# Minibinder mutants against UPF0201 protein DRO42_00580

The target is UPF0201 protein DRO42_00580, from a Candidatus Bathyarchaeota archaeon.

Target sequence: MTRVEIAVEAVVNPTESVEKVERAVRNVLGDVDLKQHTRGNTTVLECHMNGVESLRHLREQLRRARIRGAARALLTRSTQGSTLIFGLNRQAAYAGRVSFYHSREAPLGPIKITIRGDVDAAIRYLCEQ

Starting binder: NPDGKLSDEEIDELLEFVKKVGRITIDIQDLREKYKNDKKVASKLDEIIKSLYDILYGHEDIV

Predicted starting complex, target first:
């Protein structure tokens, strides 16, 4: 059985609506159980999931956008040992598009995704299925 | 676009515009940090950053 733990985090900036950030996350990850909490003076949305099947919606978004080759390369180089960390552009996500986060063009920050465990299986699931 | 919803092409253009404004915003934030001890310059840069954020949040279809 594949052991994969998935954590999603989106920091809600003071200039943002929690509802809109939740929508952005759900547009790319599907109907996930988002929990709101406070870190210092900052609102944070997070979700913890298990198994590659949790990534089904993202897989379909990558396939529909026809970027699976580029995604495989990015995800592979973003892996260290059994940990994969990457980000999605939240403004693209709110518009219903999957695009990877680039810090020098997105001042609002990412939808951050951390995958731990059999990360090669997760990459195959996202990019080859 | 009968409901005022943007076409796929219009969304792509808007997202590219937002990326350009985002890069400018980050460059201005870097400059704001550099001049944080100059009250007149920092205040002016704060006005510019606020204007750039208003642009980034000015469309209902973008966060």
């Amino acid at each position: 059985m594949t052991r994969v733990e998935i954590a999603v985090e989106a920091v809600v900036n003071p200039t943002e609506s929690v509802e809109k950030v939740e929508r952005a996350v759900r547009n790319v990850l599907g109907d996930v159980d988002l929990k709101q909490h406070t870190r210092g003076n900052t609102t944070v949305l997070e979700c913890h999931m298990n198994g590659v099947e949790s990534l089904r919606h993202l897989r379909e978004q990558l396939r529909r956008a026809r970027i699976r080759g580029a995604a495989r390369a990015l995800l592979t180089r973003s892996t260290q040992g059994s940990t994969l960390i990457f980000g999605l552009n939240r403004q693209a996500a709110y518009a219903g598009r999957v695009s990877f986060y680039h810090s020098r063009e997105a001042p609002l920050g990412p939808i951050k995704i951390t995958i731990r465990g059999d990360v090669d299986a997760a990459i195959r699931y996202l990019c080859e299925q | 676009n009968p409901d005022g919803k943007l076409s796929d092409e219009e969304i792509d253009e808007l997202l590219e515009f937002v990326k350009k404004v985002g890069r400018i915003t980050i460059d201005i934030q870097d400059l704001r940090e550099k001049y944080k001890n100059d009250k007149k310059v920092a205040s002016k840069l704060d006005e510019i950053i606020k204007s750039l954020y208003d642009i980034l949040y000015g469309h209902e279809d973008i966060v």

All structures here, and all shifts in binding, come from a computational model and are predictions rather than measurements.

## Asp8Tyr and Thr25Val

Predicted affinity falls sharply with Asp8Tyr and Thr25Val, both in the binder's first helix. In the parent (the best design so far), Asp8 makes a salt bridge and a backbone hydrogen bond with target Arg97, while Thr25 rests on target Pro107. Tyrosine cannot keep the charge pair, but the mutant has no reliable pose and either change could be responsible.

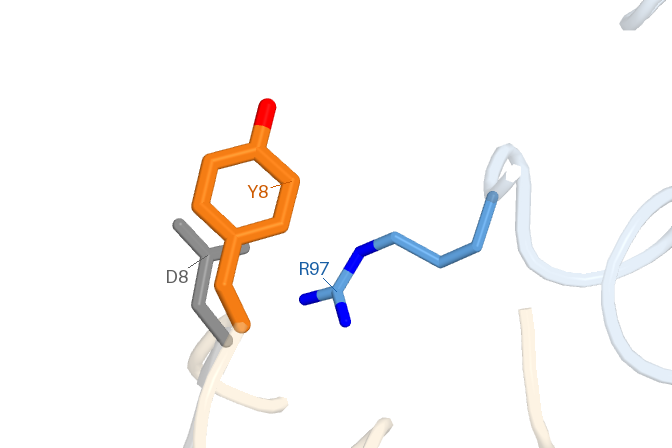
Asp8Tyr beside target Arg97, overlaid on the parent's pose, with the old side chain gray, the new one orange and target residues blue. Each close-up shows one of several predicted models, with close polar atoms joined by dashes; the text follows the consensus of the predictions, so the two can differ.

## Leu6Asp and Ile26Lys

Together, Leu6Asp and Ile26Lys are predicted to be harmful. Binder Leu6 lies in a loop without lasting target contact, whereas Ile26 packs against target Arg104 and Pro107. A lysine there may be repelled by the arginine, though the mutant's placement is too uncertain to confirm this.

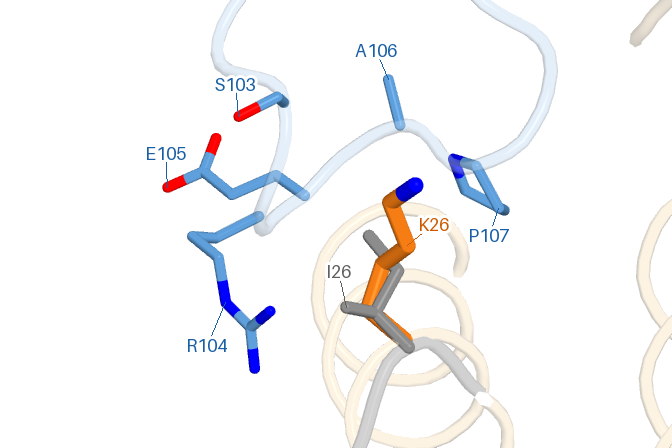
Ile26Lys with target residues Ser103 through Pro107.

## Asp12Tyr and Thr25Phe

The modelled interaction gets much weaker with Asp12Tyr and Thr25Phe. Binder position 12 gives up the charge that pairs with target Arg97, and position 25 gains a bulky ring where threonine meets target Pro107. Either could be costly, and no dependable pose emerges.

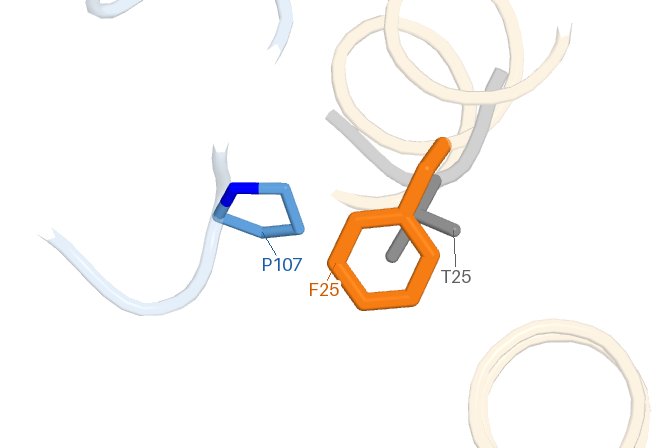
Thr25Phe near target Pro107, overlaid on the parent's pose.

## Leu15Val

Leu15Val raises predicted affinity. In the first helix, binder Leu15 contacts target Ala92, Ala95 and Arg97; valine keeps Ala92 and Arg97 but no longer reaches Ala95. Elsewhere, binder Lys19 gains a hydrogen bond to target Ser99, and binder Val63 leaves target Glu16. A compact, β-branched side chain may let the helix seat better. This mutant becomes the parent.

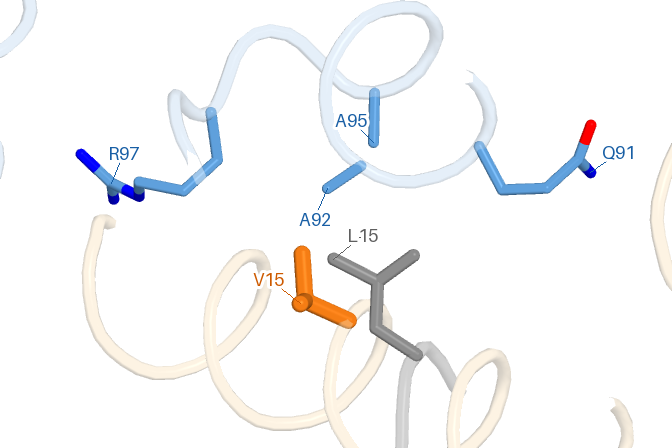
Leu15Val with target Gln91, Ala92, Ala95 and Arg97.

## Thr25Met

Thr25Met is predicted to be deleterious. Methionine still lies against target Pro107, but binder Tyr53 loses its own contact with that proline, while binder Tyr57 gains a hydrogen bond to target Glu16. The longer side chain may disturb the packing around Pro107, so threonine stays.

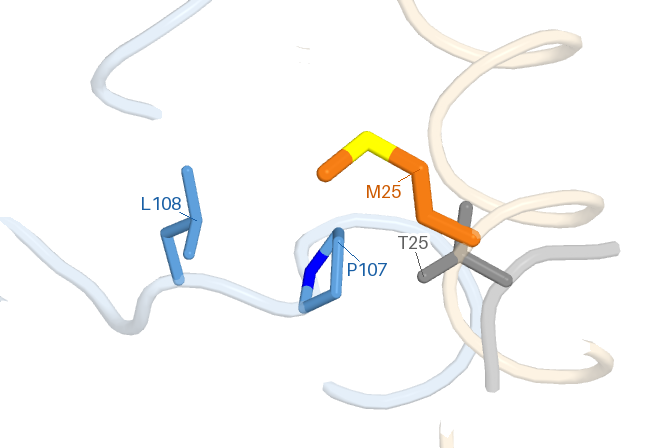
Thr25Met with target Pro107 and Leu108.

## Ile26Thr and Asp54Ser

With Ile26Thr and Asp54Ser, the modelled interaction gets stronger. Binder Thr26 gives up isoleucine's contact with target Pro107, but still packs against target Arg104 and adds a hydrogen bond to its backbone. Position 54, in the binder's second helix, makes no stable target contact before or after. The new bond is a plausible explanation, although the changes are not tested separately. Both carry forward.

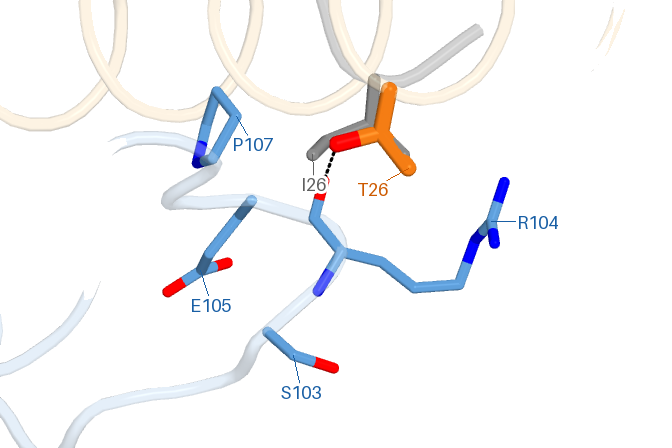
Ile26Thr with target Ser103, Arg104, Glu105 and Pro107.

## Gly22Arg

Predicted affinity drops steeply with Gly22Arg. Binder Gly22, in the first helix, only grazes target Arg104, Glu105 and Pro107, and the mutant cannot be placed reliably. A long arginine probably finds no room there.

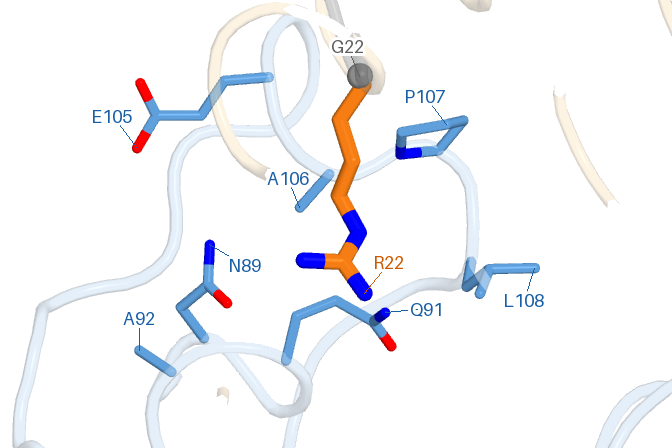
Gly22Arg overlaid on the parent's pose, among target residues including Asn89, Gln91, Glu105 and Pro107.

## Gly22Ala

Gly22Ala is predicted to be very harmful, and its pose is also uncertain. Alanine adds just a methyl group and normally suits a helix better than glycine. The binder therefore seems to approach the target's Arg104–Pro107 stretch too closely for any side chain at this position.

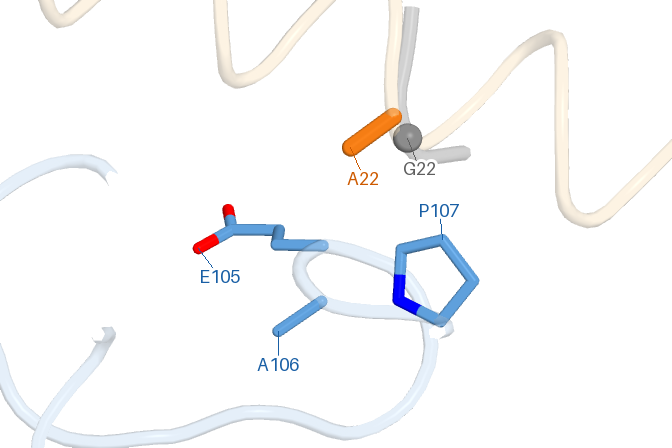
Gly22Ala with target Glu105, Ala106 and Pro107.

## Lys19Arg and Arg23Val

Combining Lys19Arg with Arg23Val makes the modelled interaction far weaker. Binder Arg19 keeps lysine's hydrogen bond to target Ser99 and its packing against Glu105, and forms a salt bridge with that glutamate. Val23 still touches Glu105 but loses Arg23's salt bridge, and binder Leu56 loses a backbone hydrogen bond with target Gln91. A charge pair at position 19 apparently does not replace the one at 23, though either change may contribute.

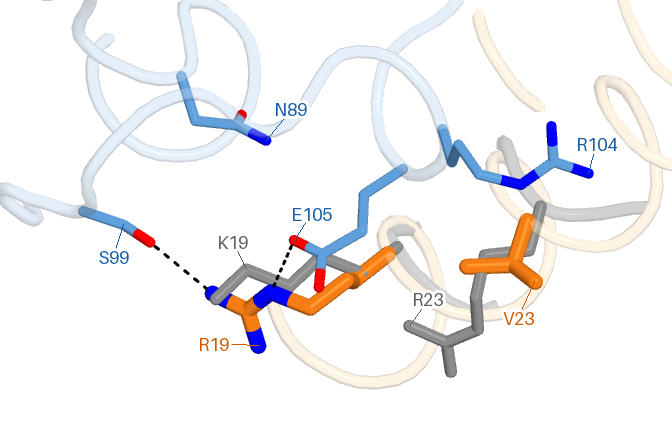
Lys19Arg and Arg23Val with target Asn89, Ser99, Arg104 and Glu105.

## Arg23Ser and Tyr53Ala

Predicted affinity falls with Arg23Ser and Tyr53Ala. Binder Ser23 loses the salt bridge to target Glu105 and hardly reaches it, while Ala53 gives up tyrosine's packing against target Pro107 and Leu108. Binder Ile11 picks up target Ala95, but the binder's Leu56 and Glu60 lose contacts with target Gln91 and Tyr94, respectively. Both truncations plausibly cost something.

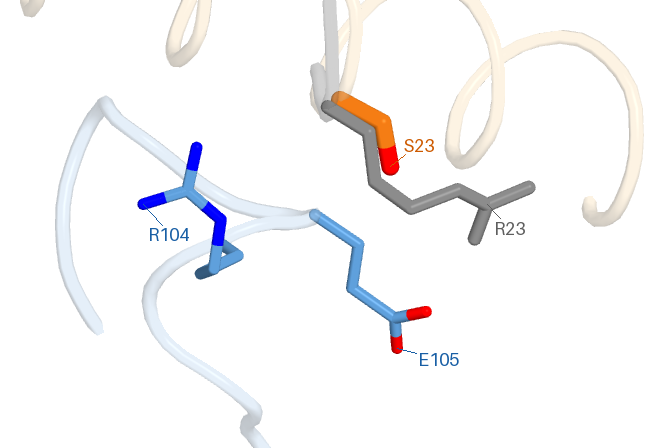
Arg23Ser with target Arg104 and Glu105.

## Asp8Asn

Asp8Asn is predicted to be neutral. Binder Asn8 retains the backbone hydrogen bond with target Arg97 and loses the salt bridge. This charge seems dispensable, perhaps because binder Asp12 pairs with the same arginine. The parent keeps Asp8.

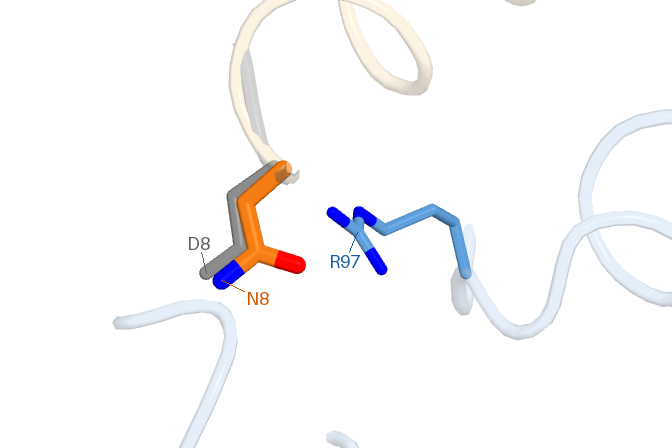
Asp8Asn beside target Arg97.

## Asp12Glu

Asp12Glu lowers predicted affinity. The salt bridge to target Arg97 survives, but hydrogen bonds are lost from binder Asp8, Leu56 and Tyr57 to target Arg97, Gln91 and Thr15, respectively. Tyr57 instead bonds to target Glu16 and packs against Lys20. The extra methylene may shift the whole binder, suggesting that length matters here even when charge is conserved.

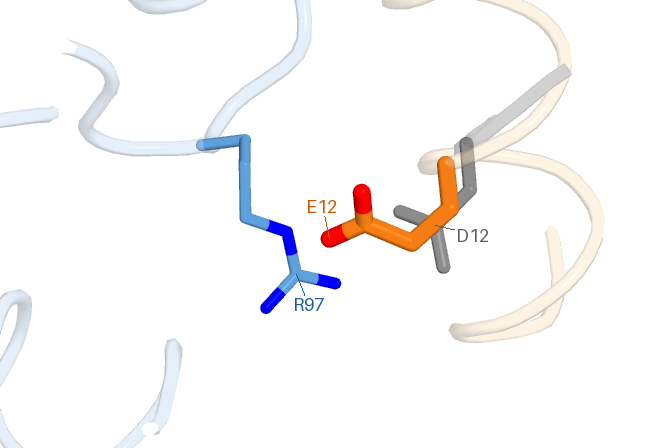
Asp12Glu beside target Arg97.

## Val15Leu and Thr26Ile

Restoring the starting residues through Val15Leu and Thr26Ile is predicted to be harmful. Binder Leu15 regains target Ala95, and Ile26 regains target Pro107 at the cost of the hydrogen bond to Arg104's backbone. Binder Leu56 also reaches Pro107, but binder Glu60 and Asp61 lose their salt bridges to target Lys20, and Glu60 leaves target Tyr94. The added nonpolar contact does not appear to offset the polar losses.

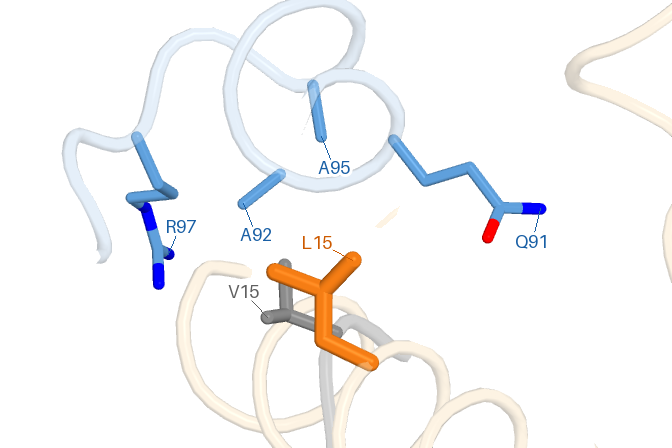
Val15Leu with target Gln91, Ala92, Ala95 and Arg97.

## Val15Tyr

The modelled interaction weakens greatly with Val15Tyr, and no trustworthy pose remains. Binder Val15 fits against target Ala92 and Arg97, in a space that is probably too small for an aromatic ring.

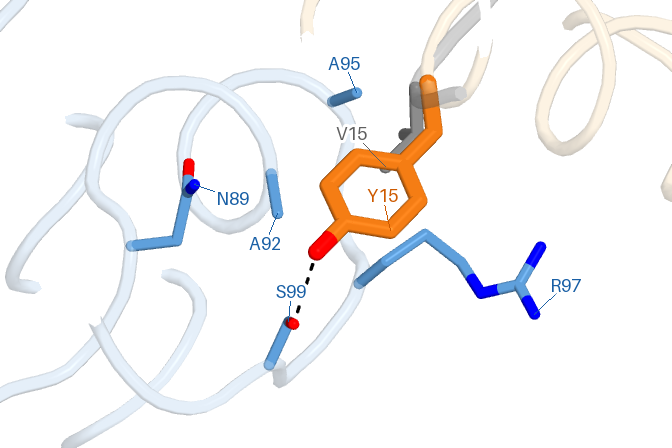
Val15Tyr with target Asn89, Ala92, Ala95, Arg97 and Ser99.

## Glu60Asn

Glu60Asn leaves predicted affinity about the same. In the second helix, binder Glu60 packs against target Lys20 and Tyr94 and forms a salt bridge with the lysine. Asparagine only brushes target Thr15 and Lys20, so the glutamate's contacts seem to add little overall. The parent is unchanged.

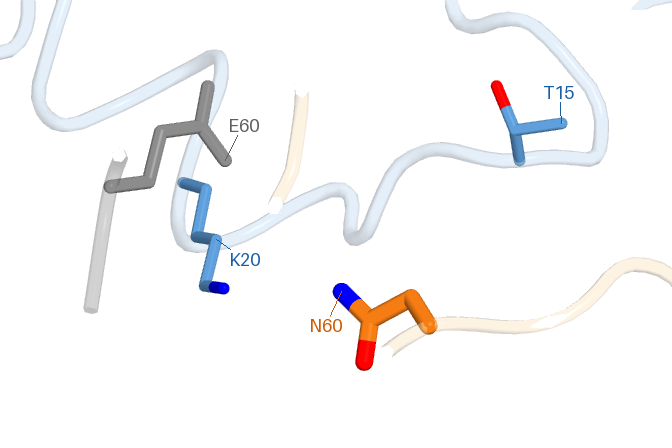
Glu60Asn near target Thr15 and Lys20, with the parent overlaid on the mutant's pose.

## Val15Ile and His59Phe

Predicted affinity rises sharply with Val15Ile and His59Phe. Binder Ile15 keeps valine's β-branch and its contacts with target Ala92 and Arg97, and extends to Ala95. In the second helix, Phe59 loses histidine's hydrogen bond to the backbone of target Gln91, but packs against both Gln91 and Ala95. Meanwhile, binder Glu60 loses its salt bridge to target Lys20 and sits near the like-charged Glu16.

Better nonpolar coverage of Ala95 from both helices may explain the gain, although neither change can be credited alone. This mutant is the new parent.

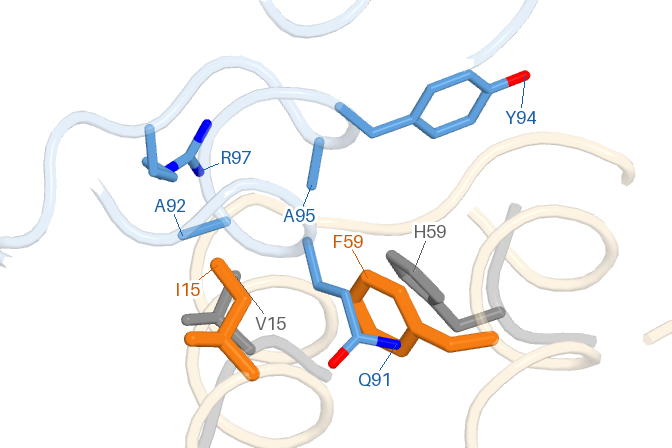
Val15Ile and His59Phe with target Gln91, Ala92, Tyr94, Ala95 and Arg97.

## Asp27Trp and Glu60Trp

Asp27Trp with Glu60Trp is predicted to be harmless, but no improvement. Binder Trp27 loses the salt bridge to target Arg104 and scarcely touches it. Trp60 removes the like-charge pairing, hydrogen-bonds with target Glu16 and Lys20, and spreads its packing to Glu16, Val21, Ala24, Arg90 and Gln91.

Elsewhere, binder Tyr53 regains target Pro107, while the binder's Val18 and Phe59 lose target Gln91 and Ala95, respectively, and Lys19 loses its salt bridge to target Glu105. Gains and losses may cancel, and the parent stays.

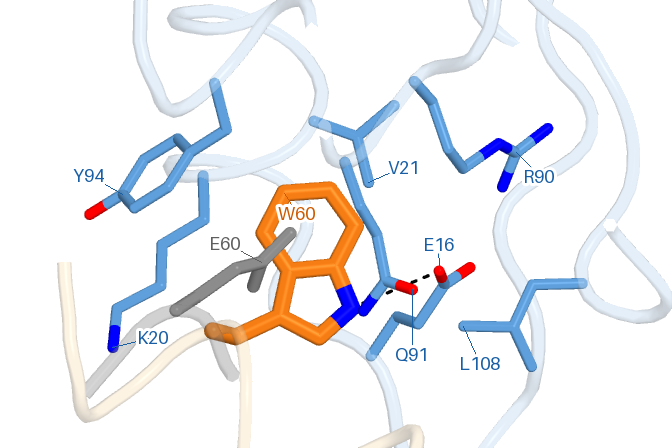
Glu60Trp among target residues including Glu16, Lys20, Val21, Arg90, Gln91 and Tyr94.

## Lys19His and Glu60Thr

The pair Lys19His and Glu60Thr is predicted to be deleterious. Binder His19 still packs against target Glu105, but trades lysine's salt bridge and Ser99 hydrogen bond for a hydrogen bond to target Asn89. Thr60 keeps the packing against target Lys20 and Tyr94 and hydrogen-bonds to the lysine. Since position 60 accepts other residues, losing Lys19 is the likelier cause.

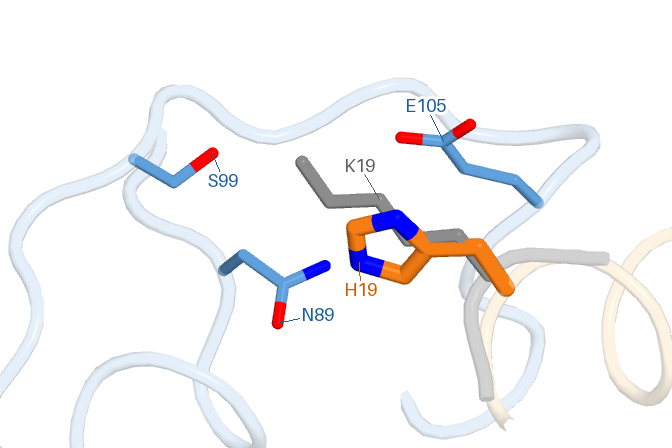
Lys19His with target Asn89, Ser99 and Glu105.

## Asp27His and Glu60Tyr

With Asp27His and Glu60Tyr, the modelled interaction is essentially unchanged. Binder His27 drops the salt bridge to target Arg104 and makes only glancing contact. Tyr60 keeps target Lys20 and Tyr94, and replaces the like-charge pairing at Glu16 with packing and a hydrogen bond. The effects may offset each other, or both may be small. Neither change is kept.

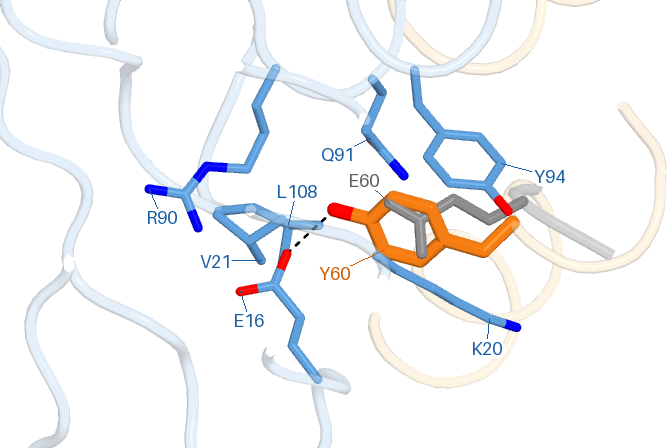
Glu60Tyr among target residues including Glu16, Lys20, Gln91 and Tyr94.

## The resulting design

The best design is the Val15Ile and His59Phe mutant. Relative to the start, it carries Leu15Ile, Ile26Thr, Asp54Ser and His59Phe. Its predicted affinity is much higher, and its interface is modelled with confidence.

Final binder: NPDGKLSDEEIDELIEFVKKVGRITTDIQDLREKYKNDKKVASKLDEIIKSLYSILYGFEDIV

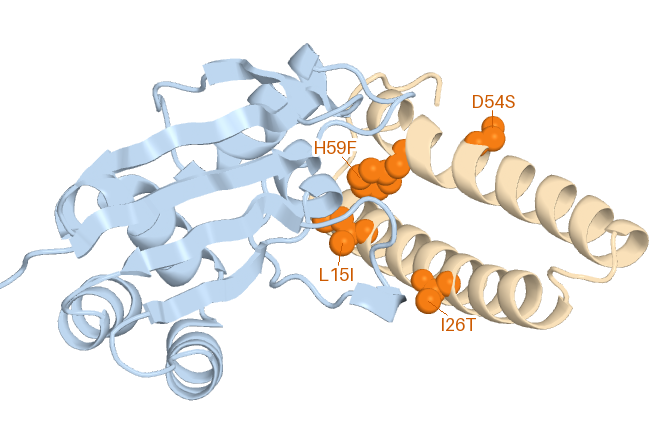
The whole final complex, with the target pale blue, the binder pale orange and side chains that differ from the start as orange spheres.

## What the target wants from a binder

The predictions favor nonpolar coverage of target Gln91, Ala92 and Ala95, with a β-branched aliphatic residue at binder position 15, best as isoleucine paired with Phe59. Along target Arg104–Pro107, they favor a close approach through binder Gly22, with Thr25 against the proline and Thr26 bonding to the arginine's backbone.

Around this core, the preferred designs keep binder Asp12 for target Arg97, Lys19 for target Ser99 and Glu105, and Arg23 for Glu105, though the evidence for the two basic residues comes from double mutants. In the second helix, binder Tyr53, Leu56 and Tyr57 cover target Pro107 and Leu108, with Leu56 and Tyr57 also hydrogen-bonding to target Gln91 and Thr15, respectively.

The charges at binder positions 8 and 60 look optional, as perhaps does that at 27, and aromatics at 60 bring no net predicted gain in the pairs tried. The predictions argue against any side chain at 22, a large ring at 15, longer residues at 12 or 25, and removing the positive charge at 19 or 23.